# Shaping a minibinder for a DUF2202 protein

How do you grip a surface that is charged in one place and greasy in the next? The site on this DUF2202 domain-containing protein, from a Christensenellaceae bacterium, mixes arginines and carboxylates with leucines, valines and a phenylalanine, mostly on helices. A binder has to cover the nonpolar patches without stranding the polar groups beside them.

Target sequence: MKLKVQSAGDAFFVAINMEKRAIRMYERMLDIIKDEDILEVVKNILAEERQHLCTFSAWLDDSDGISENRQLLKLQAENIIFPGGLVELVRKGGAESQAELIKYAAEQEIFAMEHYEEFAKLCEGEAKDAFLAIALEEKEHLDTLLNMKGN

Starting binder, 79 residues: NLEAKLVRQFMPDLYEHLESYVNAYRFLKEQGYPEDEIEEYLEESLNIIVEQYKYLFPGLSEEETKKVLQAMIQEIMNQ

Predicted starting complex, target first:
Amino acid sequence: MKLKVQSAGDAFFVAINMEKRAIRMYERMLDIIKDEDILEVVKNILAEERQHLCTFSAWLDDSDGISENRQLLKLQAENIIFPGGLVELVRKGGAESQAELIKYAAEQEIFAMEHYEEFAKLCEGEAKDAFLAIALEEKEHLDTLLNMKGN
Amino acid sequence: NLEAKLVRQFMPDLYEHLESYVNAYRFLKEQGYPEDEIEEYLEESLNIIVEQYKYLFPGLSEEETKKVLQAMIQEIMNQ
Repeated sequence: MKLKVQSAGDAFFVAINMEKRAIRMYERMLDIIKDEDILEVVKNILAEERQHLCTFSAWLDDSDGISENRQLLKLQAENIIFPGGLVELVRKGGAESQAELIKYAAEQEIFAMEHYEEFAKLCEGEAKDAFLAIALEEKEHLDTLLNMKGN
Repeated sequence: NLEAKLVRQFMPDLYEHLESYVNAYRFLKEQGYPEDEIEEYLEESLNIIVEQYKYLFPGLSEEETKKVLQAMIQEIMNQ
């Protein structure tokens, strides 16, 4: 059964749903994190994730390859980005809890970066460049989060 | 159903993911795939759901959690 991501349209649809879940994760972090320096970083990343959603949405609107199997593609995106584990991390409390939240977010950035690099392979021209540019931005988010944890 | 409604109310991320699993299952069934092929195809997704949401079921083993989630999937499917 070969009903996985096979076209640029499939890739943009999965990416849109991945970005929606990343946005949900970062919005929840804003409600939990108390350190003002960390909050400012999360706000900046969240703004960029919202821009990614707009970019991918514009590309999907221009795509001729919209997949009829969107139910499968939505499930696939949900298997990749998981915003819902934050409650368990909060139960630990204090600075350790915030460090674990940053680590969790960094892991999600790795998943996003890797998948967008793979999705770029399904695309040509400007669509490919869009995936690669956003994958690079996810790497920058990862590096930023890791620097705060190492701080 | 009241049980599905309670899951949706108190565990909305889990409900959303289970609903997407059910919608994928229904889509594949409508395409004519036999149920054993659908279950094999979706096995990885089920295992991911178990891993992602096992924190909601402290004290259950992974296998016990999987059985609980499969029962919830069946409940959603019957709606």

All structures and binding effects here are computed predictions, with no laboratory measurement behind them. Each design mutates the baseline, meaning the best binder so far, and is compared with it.

## 1. p.Asn23Asp

Adding p.Asn23Asp to the binder is predicted to make binding tighter. Position 23, in the binder's first helix, rests against the target's Gln71 both before and after, so the contacts do not explain the gain. Aspartate keeps nearly the same shape and adds a negative charge, which may suit a site with several basic residues. The mutation joins the baseline.

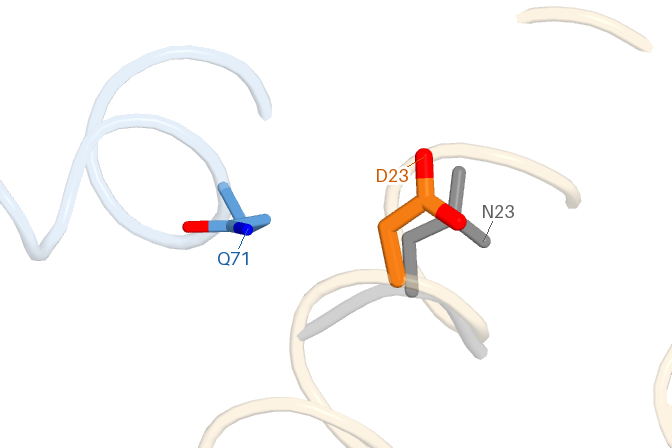
The p.Asn23Asp mutation beside Gln71, with the old side chain gray, the new one orange and target residues blue, as in all the close-ups. Dashes in these pictures mark polar contacts in a single prediction; the text goes by what most predictions agree on, which may be fewer bonds.

## 2. p.Leu28Phe/p.Pro58Arg

If p.Leu28Phe/p.Pro58Arg is made, predicted binding is likely to be comparable. In the first helix, Phe28 keeps the leucine's contact with the target's Leu72 and also reaches its Met1. In a binder loop, Pro58 lay against the target's Arg91, and Arg58 now puts a positive charge near it. Extra packing and repulsion may cancel, or neither may matter much. The baseline stands.

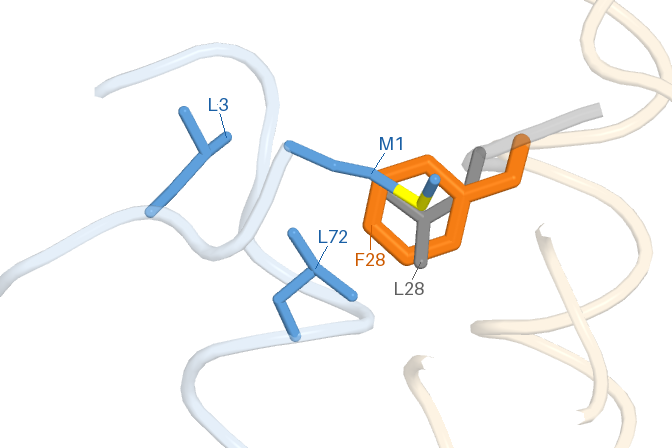
The p.Leu28Phe mutation with the target's Met1, Leu3 and Leu72.

## 3. p.Phe27Leu/p.Tyr41Glu

If p.Phe27Leu/p.Tyr41Glu is tested, it is expected to come out behind the baseline. The binder's Phe27 spreads across the target's Glu68, Asn69, Gln71 and Leu72, whereas leucine lets go of Glu68 and Leu72. In the second helix, Glu41 still meets the target's Met1, but offers a charge where there was a ring. Either loss of aromatic surface could be responsible, and a new hydrogen bond from the binder's Gln31 to the target's Asn69 does not make up the difference.

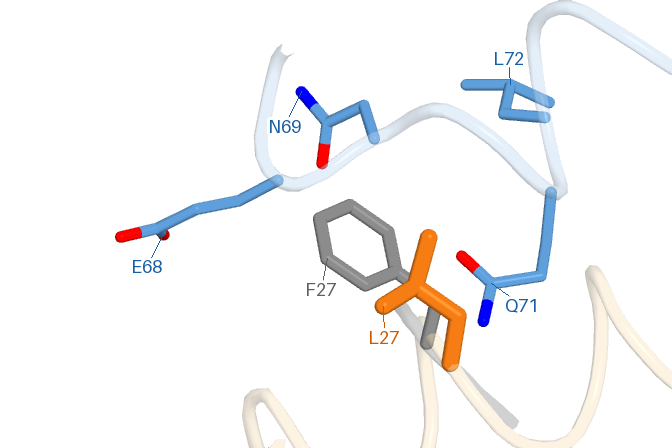
The p.Phe27Leu mutation with the target's Glu68, Asn69, Gln71 and Leu72.

## 4. p.Gln9Glu/p.Tyr41Phe

For p.Gln9Glu/p.Tyr41Phe, the computed result is a loss of binding relative to the baseline. Glu9, in the first helix, gains a salt bridge with the target's Arg28, and its backbone hydrogen bond moves from that arginine to Arg24. It also sits near the target's Asp31, a like charge. Phe41 extends the tyrosine's contact with the target's Met1 to Lys2 and Leu3. Repulsion or the missing hydroxyl might outweigh these additions, but the two cannot be separated.

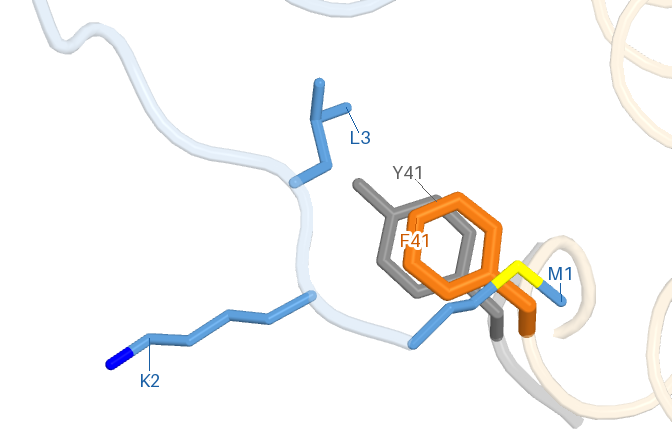
The p.Tyr41Phe mutation with the target's Met1, Lys2 and Leu3.

## 5. p.Phe10Trp/p.Glu16Pro

Adding p.Phe10Trp/p.Glu16Pro should make modelled binding far weaker. The binder's Phe10 lies against the target's Arg28, Pro83, Gly84, Leu86 and Val87, and the bulkier tryptophan retains only Arg28 and Pro83. Pro16 gives up the glutamate's salt bridges to the target's Arg21, Arg24 and Lys74, and merely grazes its Glu78. Proline also lacks the backbone NH that a helix relies on, so the first helix may be distorted as well as stripped of a useful charge.

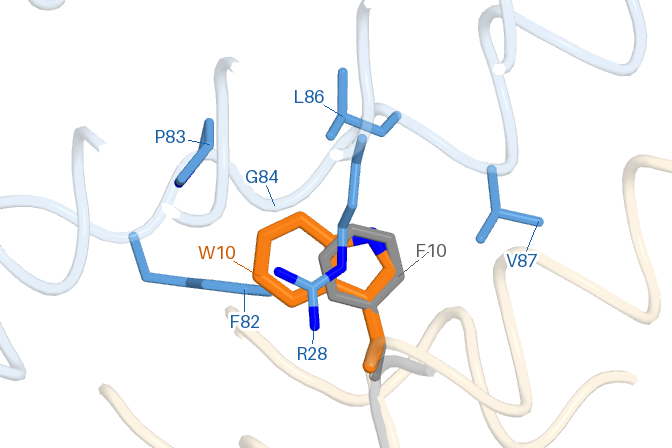
The p.Phe10Trp mutation with the target's Arg28, Phe82, Pro83, Gly84, Leu86 and Val87.

## 6. p.Tyr21Arg

With p.Tyr21Arg, binding is predicted to be poorer. Both side chains only brush the target's Leu75, so the direct contact says little. Elsewhere, the binder's Ser45 loses its hydrogen bond to the target's Asn79, while the binder's Gln52 gains one to the backbone of the target's Glu78. Since both belong to the second helix, the tyrosine may help position the binder's helices against each other.

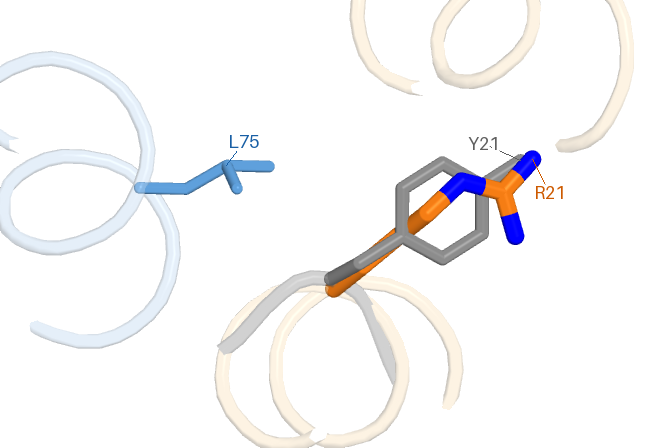
The p.Tyr21Arg mutation with the target's Leu75.

## 7. p.Ser45Asn

If p.Ser45Asn is tested, it is expected to fall behind the baseline. Serine and asparagine at this second-helix position both touch the target's Leu75 and hydrogen-bond to its Asn79. The amide is larger but finds no new partner in this binder, and the contacts leave the loss unexplained.

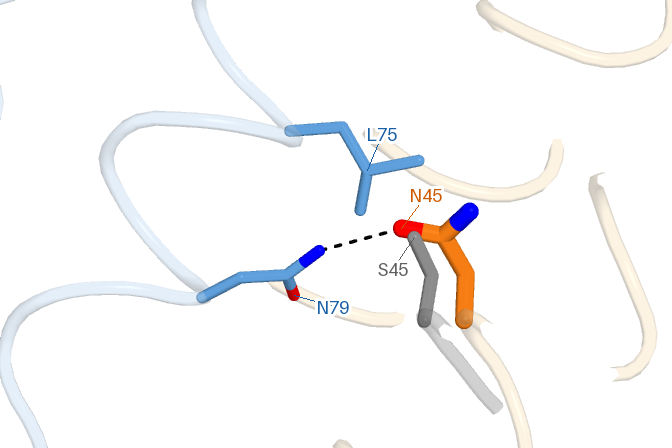
The p.Ser45Asn mutation with the target's Leu75 and Asn79.

## 8. p.Glu3Leu/p.Gln9Met

The predicted result for p.Glu3Leu/p.Gln9Met is a large loss against the baseline. The binder's Glu3 formed a salt bridge with the target's Arg91, and its Gln9 lay along the target's Arg28, with a backbone hydrogen bond to it. Neither nonpolar replacement holds a steady contact. The binder's Leu2 also leaves the target's Ile32 and Val90, and its Lys5 loses a salt bridge to the target's Asp31. The start of the first helix appears to come loose without its polar anchors.

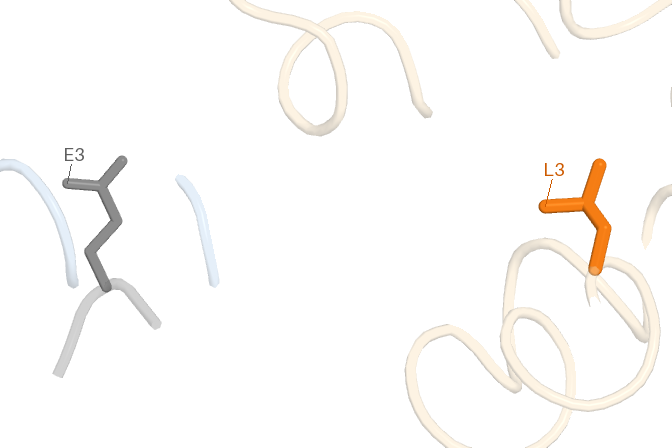
The p.Glu3Leu mutation, with the old binder laid onto the new pose and no target residue near enough to be drawn.

## 9. p.Asp13Tyr/p.Ser45Ile

Adding p.Asp13Tyr/p.Ser45Ile is predicted to weaken binding. The binder's Asp13 forms salt bridges with the target's Arg24 and Arg28. Tyrosine lies against both, reaches the target's Pro83 and hydrogen-bonds to Arg28, but cannot balance their charge. Ile45 stays on the target's Leu75 while giving up the hydrogen bond to its Asn79. The binder's Leu2 and Glu3 lose contacts too. Trading polar partnerships for bulk seems a poor bargain here.

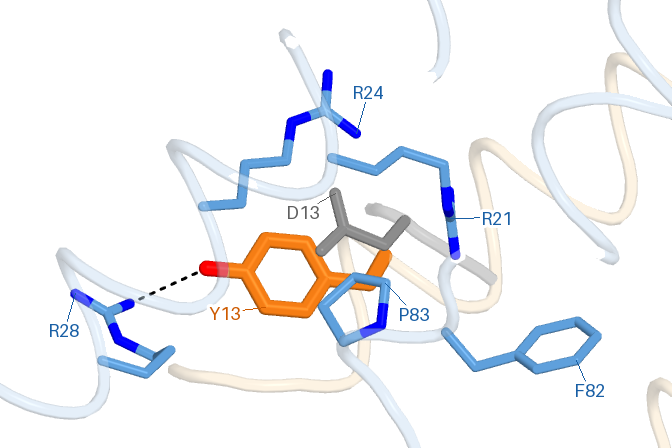
The p.Asp13Tyr mutation with the target's Arg21, Arg24, Arg28, Phe82 and Pro83.

## 10. p.His17Asp/p.Gln52His

If p.His17Asp/p.Gln52His is made, computed binding is likely to be poorer. The binder's His17 rests on the target's Glu78 and hydrogen-bonds to its Asn79. Aspartate loses that bond and, although it pairs with the target's Arg21, brings a like charge close to Glu78. His52 touches the target's Asn79 and Phe82 without the glutamine's hydrogen bond to the Asn79 backbone. The binder's Glu16 also loses its bridge to the target's Lys74. One new ion pair apparently cannot pay for this disruption.

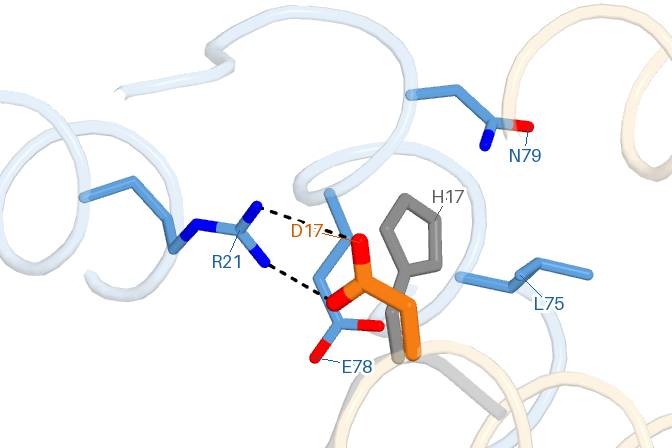
The p.His17Asp mutation with the target's Arg21, Leu75, Glu78 and Asn79.

## 11. p.Tyr21Pro/p.Leu28Arg

If p.Tyr21Pro/p.Leu28Arg is tested, it is expected to finish far behind the baseline. The complex cannot be modelled reliably, so there are no new contacts to read. Previously, the binder's Tyr21 grazed the target's Leu75 and its Leu28 sat against the target's Leu72. A proline in mid-helix and a charge at a nonpolar contact are both plausible causes.

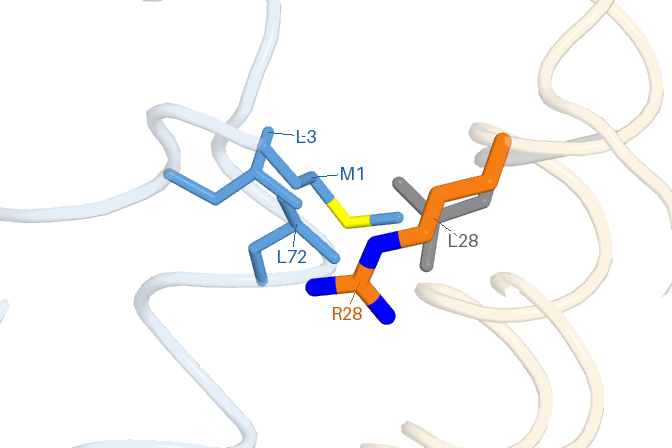
The p.Leu28Arg mutation, with the variant laid onto the earlier pose, beside the target's Met1, Leu3 and Leu72.

## 12. p.Ile48Thr/p.Tyr55Lys

For p.Ile48Thr/p.Tyr55Lys, modelled binding shows a large loss relative to the baseline. Thr48 still touches the target's Asn79, as isoleucine did. Tyr55, further along the second helix, lay against the target's Gly85 and Glu88, with a backbone hydrogen bond to its Arg91. Lysine hardly reaches Glu88, despite their opposite charges. The binder settles in a different position, and its Leu2 and Glu3 lose contacts, suggesting that the ring, the isoleucine or both help seat it.

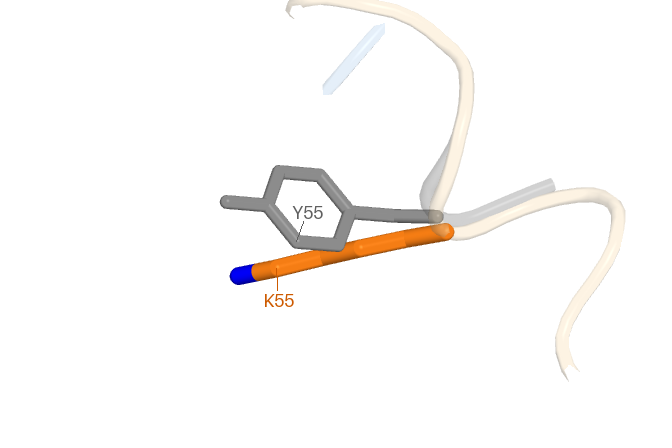
The p.Tyr55Lys mutation, with the old binder laid onto the new pose and no target residue within drawing range.

## 13. p.Phe10Thr/p.Leu42Ala

Adding p.Phe10Thr/p.Leu42Ala is predicted to make binding tighter. Thr10 trades the phenylalanine's broad contact for a light touch on the target's Arg28, Gly84 and Val87. In the second helix, Leu42 only skimmed the target's Leu75, and alanine makes no steady contact.

Other binder residues pick up contacts: Ala24 meets the target's Leu72 and Leu75, and Tyr41 reaches Leu75, although Ser45 leaves it. Removing bulk may let the helices settle more comfortably. Neither mutation can be credited alone, and both enter the baseline.

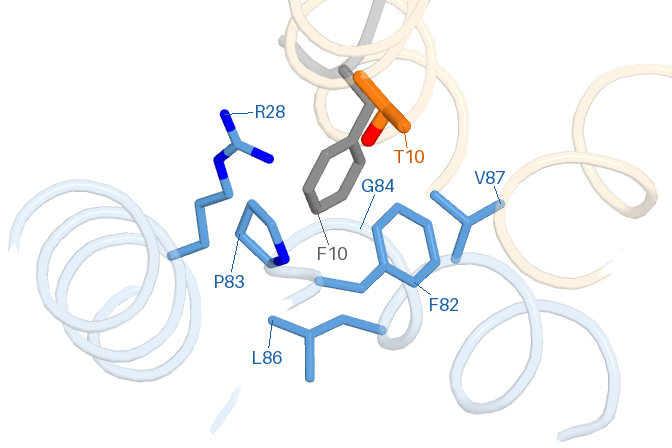
The p.Phe10Thr mutation with the target's Arg28, Phe82, Pro83, Gly84, Leu86 and Val87.

## 14. p.Gln9His/p.Thr10Leu

With p.Gln9His/p.Thr10Leu, binding is expected to be much poorer. His9 preserves the glutamine's contacts with the target's Arg28, and Leu10 sits more firmly than threonine, against the target's Pro83, Gly84 and Val87. However, the binder's Leu6 leaves the target's Ile32, and its Ser45 and Gln52 lose hydrogen bonds to the target's Asn79 and Glu78 backbone, respectively. Added bulk here may pry apart contacts elsewhere.

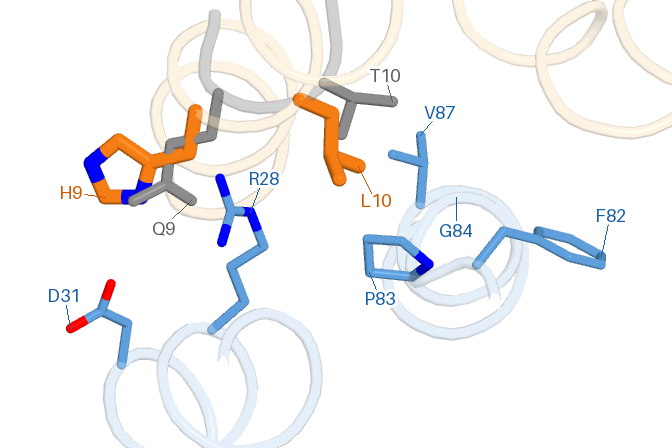
The p.Gln9His/p.Thr10Leu mutations with the target's Arg28, Asp31, Phe82, Pro83, Gly84 and Val87.

## 15. p.Tyr33Ile

If p.Tyr33Ile is tested, it is predicted to trail the baseline. Position 33 lies in the loop between the binder's first two helices and touches the target's Met1 with either side chain. The contacts do not account for the loss, though a flat ring may suit methionine, or the loop itself, better than a branched side chain.

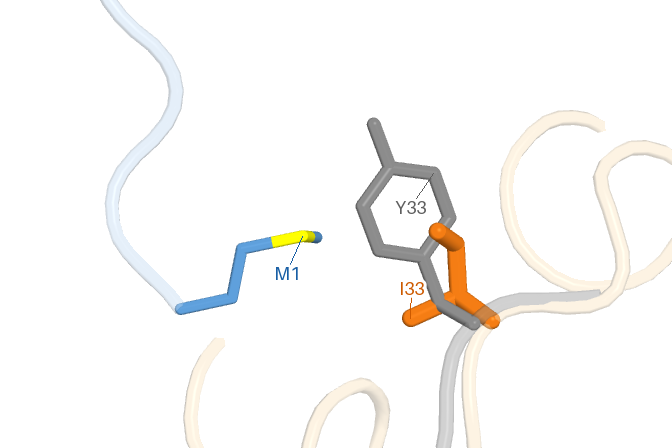
The p.Tyr33Ile mutation with the target's Met1.

## 16. p.Glu16Ser/p.Phe27Arg

The computed result for p.Glu16Ser/p.Phe27Arg is a loss of binding against the baseline. Ser16 replaces an unfavorable approach to the target's Glu78 with a hydrogen bond, but forfeits salt bridges to its Arg24 and Lys74. Arg27 gains a salt bridge with the target's Glu68 and a hydrogen bond to that residue's backbone. It keeps contact with the target's Leu72 but leaves Asn69 and Gln71. The new polar links seem worth less than the carboxylate and ring they replace.

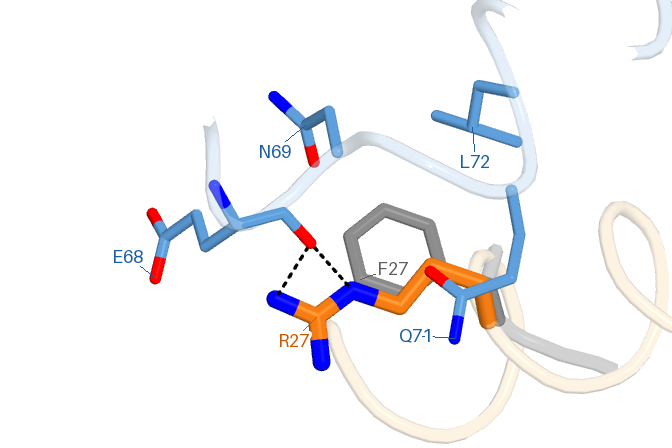
The p.Phe27Arg mutation with the target's Glu68, Asn69, Gln71 and Leu72.

## 17. p.Val7Ile/p.Gln52Asn

Adding p.Val7Ile/p.Gln52Asn should make predicted binding far weaker. The binder's Val7 touched the target's Val87, yet the larger isoleucine finds no steady partner. Asn52 stays against the target's Phe82 but loses the hydrogen bond to its Glu78 backbone, perhaps for lack of reach. The binder's Leu2 and Glu3 lose contacts, and its Asp13 ends up near the target's like-charged Glu88. Even these conservative swaps appear to disturb the wider fit.

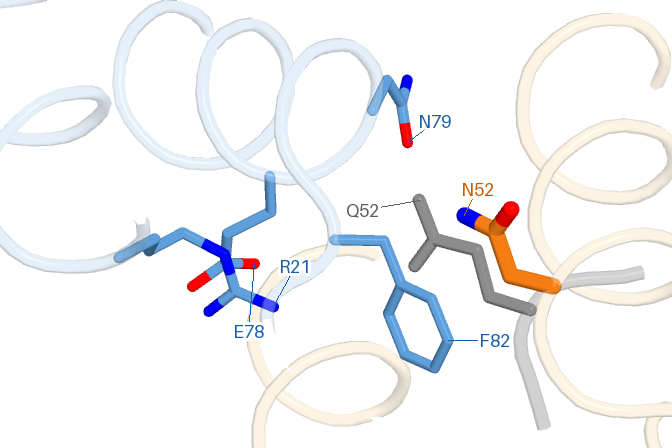
The p.Gln52Asn mutation with the target's Arg21, Glu78, Asn79 and Phe82.

## 18. p.Pro12Glu/p.Ser45Asn

If p.Pro12Glu/p.Ser45Asn is made, binding is predicted to be better. Position 12 has no steady target contact before or after, but glutamate may steady the first helix and complement the target's arginines from a distance. Asn45 keeps the hydrogen bond to the target's Asn79 and restores contact with its Leu75, while the binder's Ala24 leaves that leucine.

On its own, p.Ser45Asn lost in design 7, when serine already touched Leu75. The gain could therefore come from Glu12, from the changed surroundings of position 45, or both. The pair is carried forward.

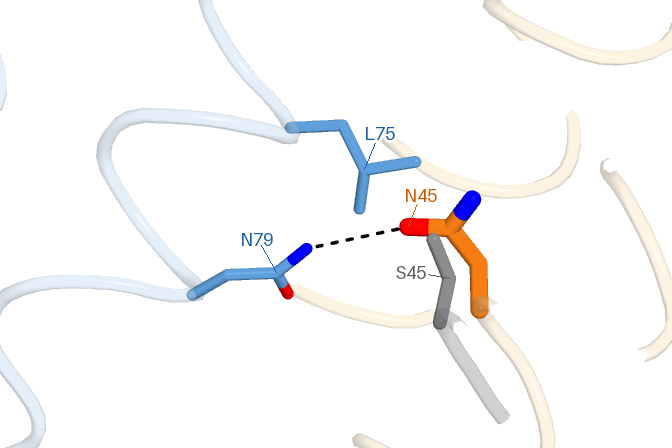
The p.Ser45Asn mutation in this design, with the target's Leu75 and Asn79.

## 19. p.Asn45His

If p.Asn45His is tested, it is expected to come out behind the baseline. Like asparagine, histidine touches the target's Leu75 and hydrogen-bonds to its Asn79, and the binder's Tyr55 even gains a hydrogen bond to the target's Glu88. The contacts give no reason for the loss, though the rigid ring may fit less easily.

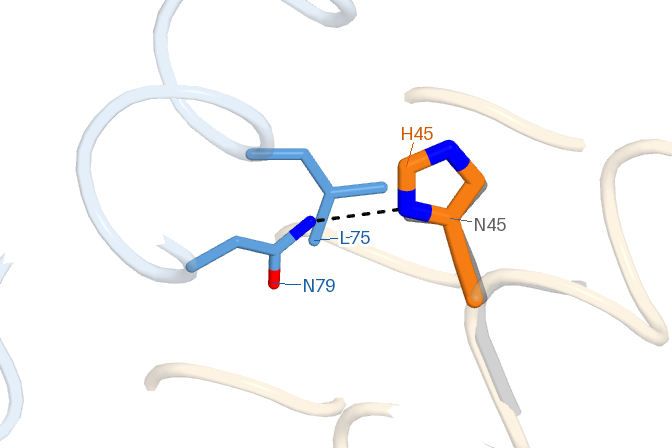
The p.Asn45His mutation with the target's Leu75 and Asn79.

## What this target wants

The best binder is design 18, carrying p.Phe10Thr/p.Pro12Glu/p.Asn23Asp/p.Leu42Ala/p.Ser45Asn. Its interface is modelled with confidence, and it is predicted to bind far better than the starting design.

Final sequence: NLEAKLVRQTMEDLYEHLESYVDAYRFLKEQGYPEDEIEEYAEENLNIIVEQYKYLFPGLSEEETKKVLQAMIQEIMNQ

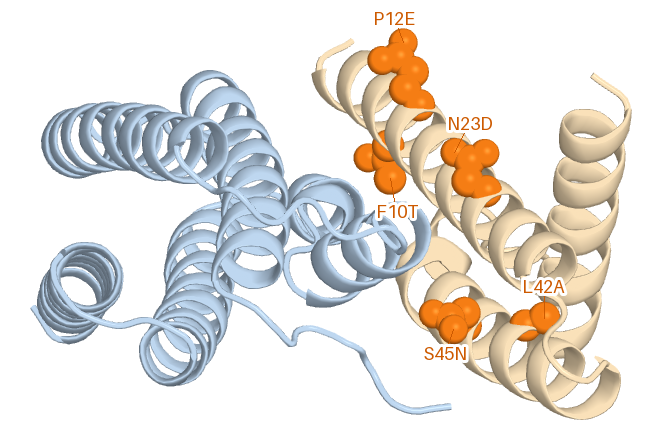
The whole final complex, with the target pale blue, the binder pale orange and side chains that differ from the start as orange spheres.

Most mutations came in pairs, so many individual preferences are inferred. Along the first helix, the predictions favor carboxylates facing the target's positive charges: Glu3 for its Arg91, Asp13 for its Arg24 and Arg28, and Glu16 for its Arg24 and Lys74. They also favor aspartate over asparagine at binder position 23. The binder's Leu2 and Leu6 supply nonpolar cover around the target's Ile32.

In the middle, the favored binder residues are hydrogen bonders of the right reach, with His17, Ser20, Asn45 and Gln52 addressing the target's Lys74, Glu78 and Asn79. Toward the edges, the predictions favor aromatic rings: Phe27 over the target's Glu68 to Leu72 stretch, Tyr33 and Tyr41 at its Met1, and Tyr55 at its Glu88. Smaller side chains at binder positions 10 and 42 are favored as a pair.

The predictions argue against prolines in the first helix, against swapping its anchoring carboxylates for neutral residues, and against new charges that land beside like ones. Above all, they favor keeping the whole binder seated, since extra contact at one position often comes with losses somewhere else.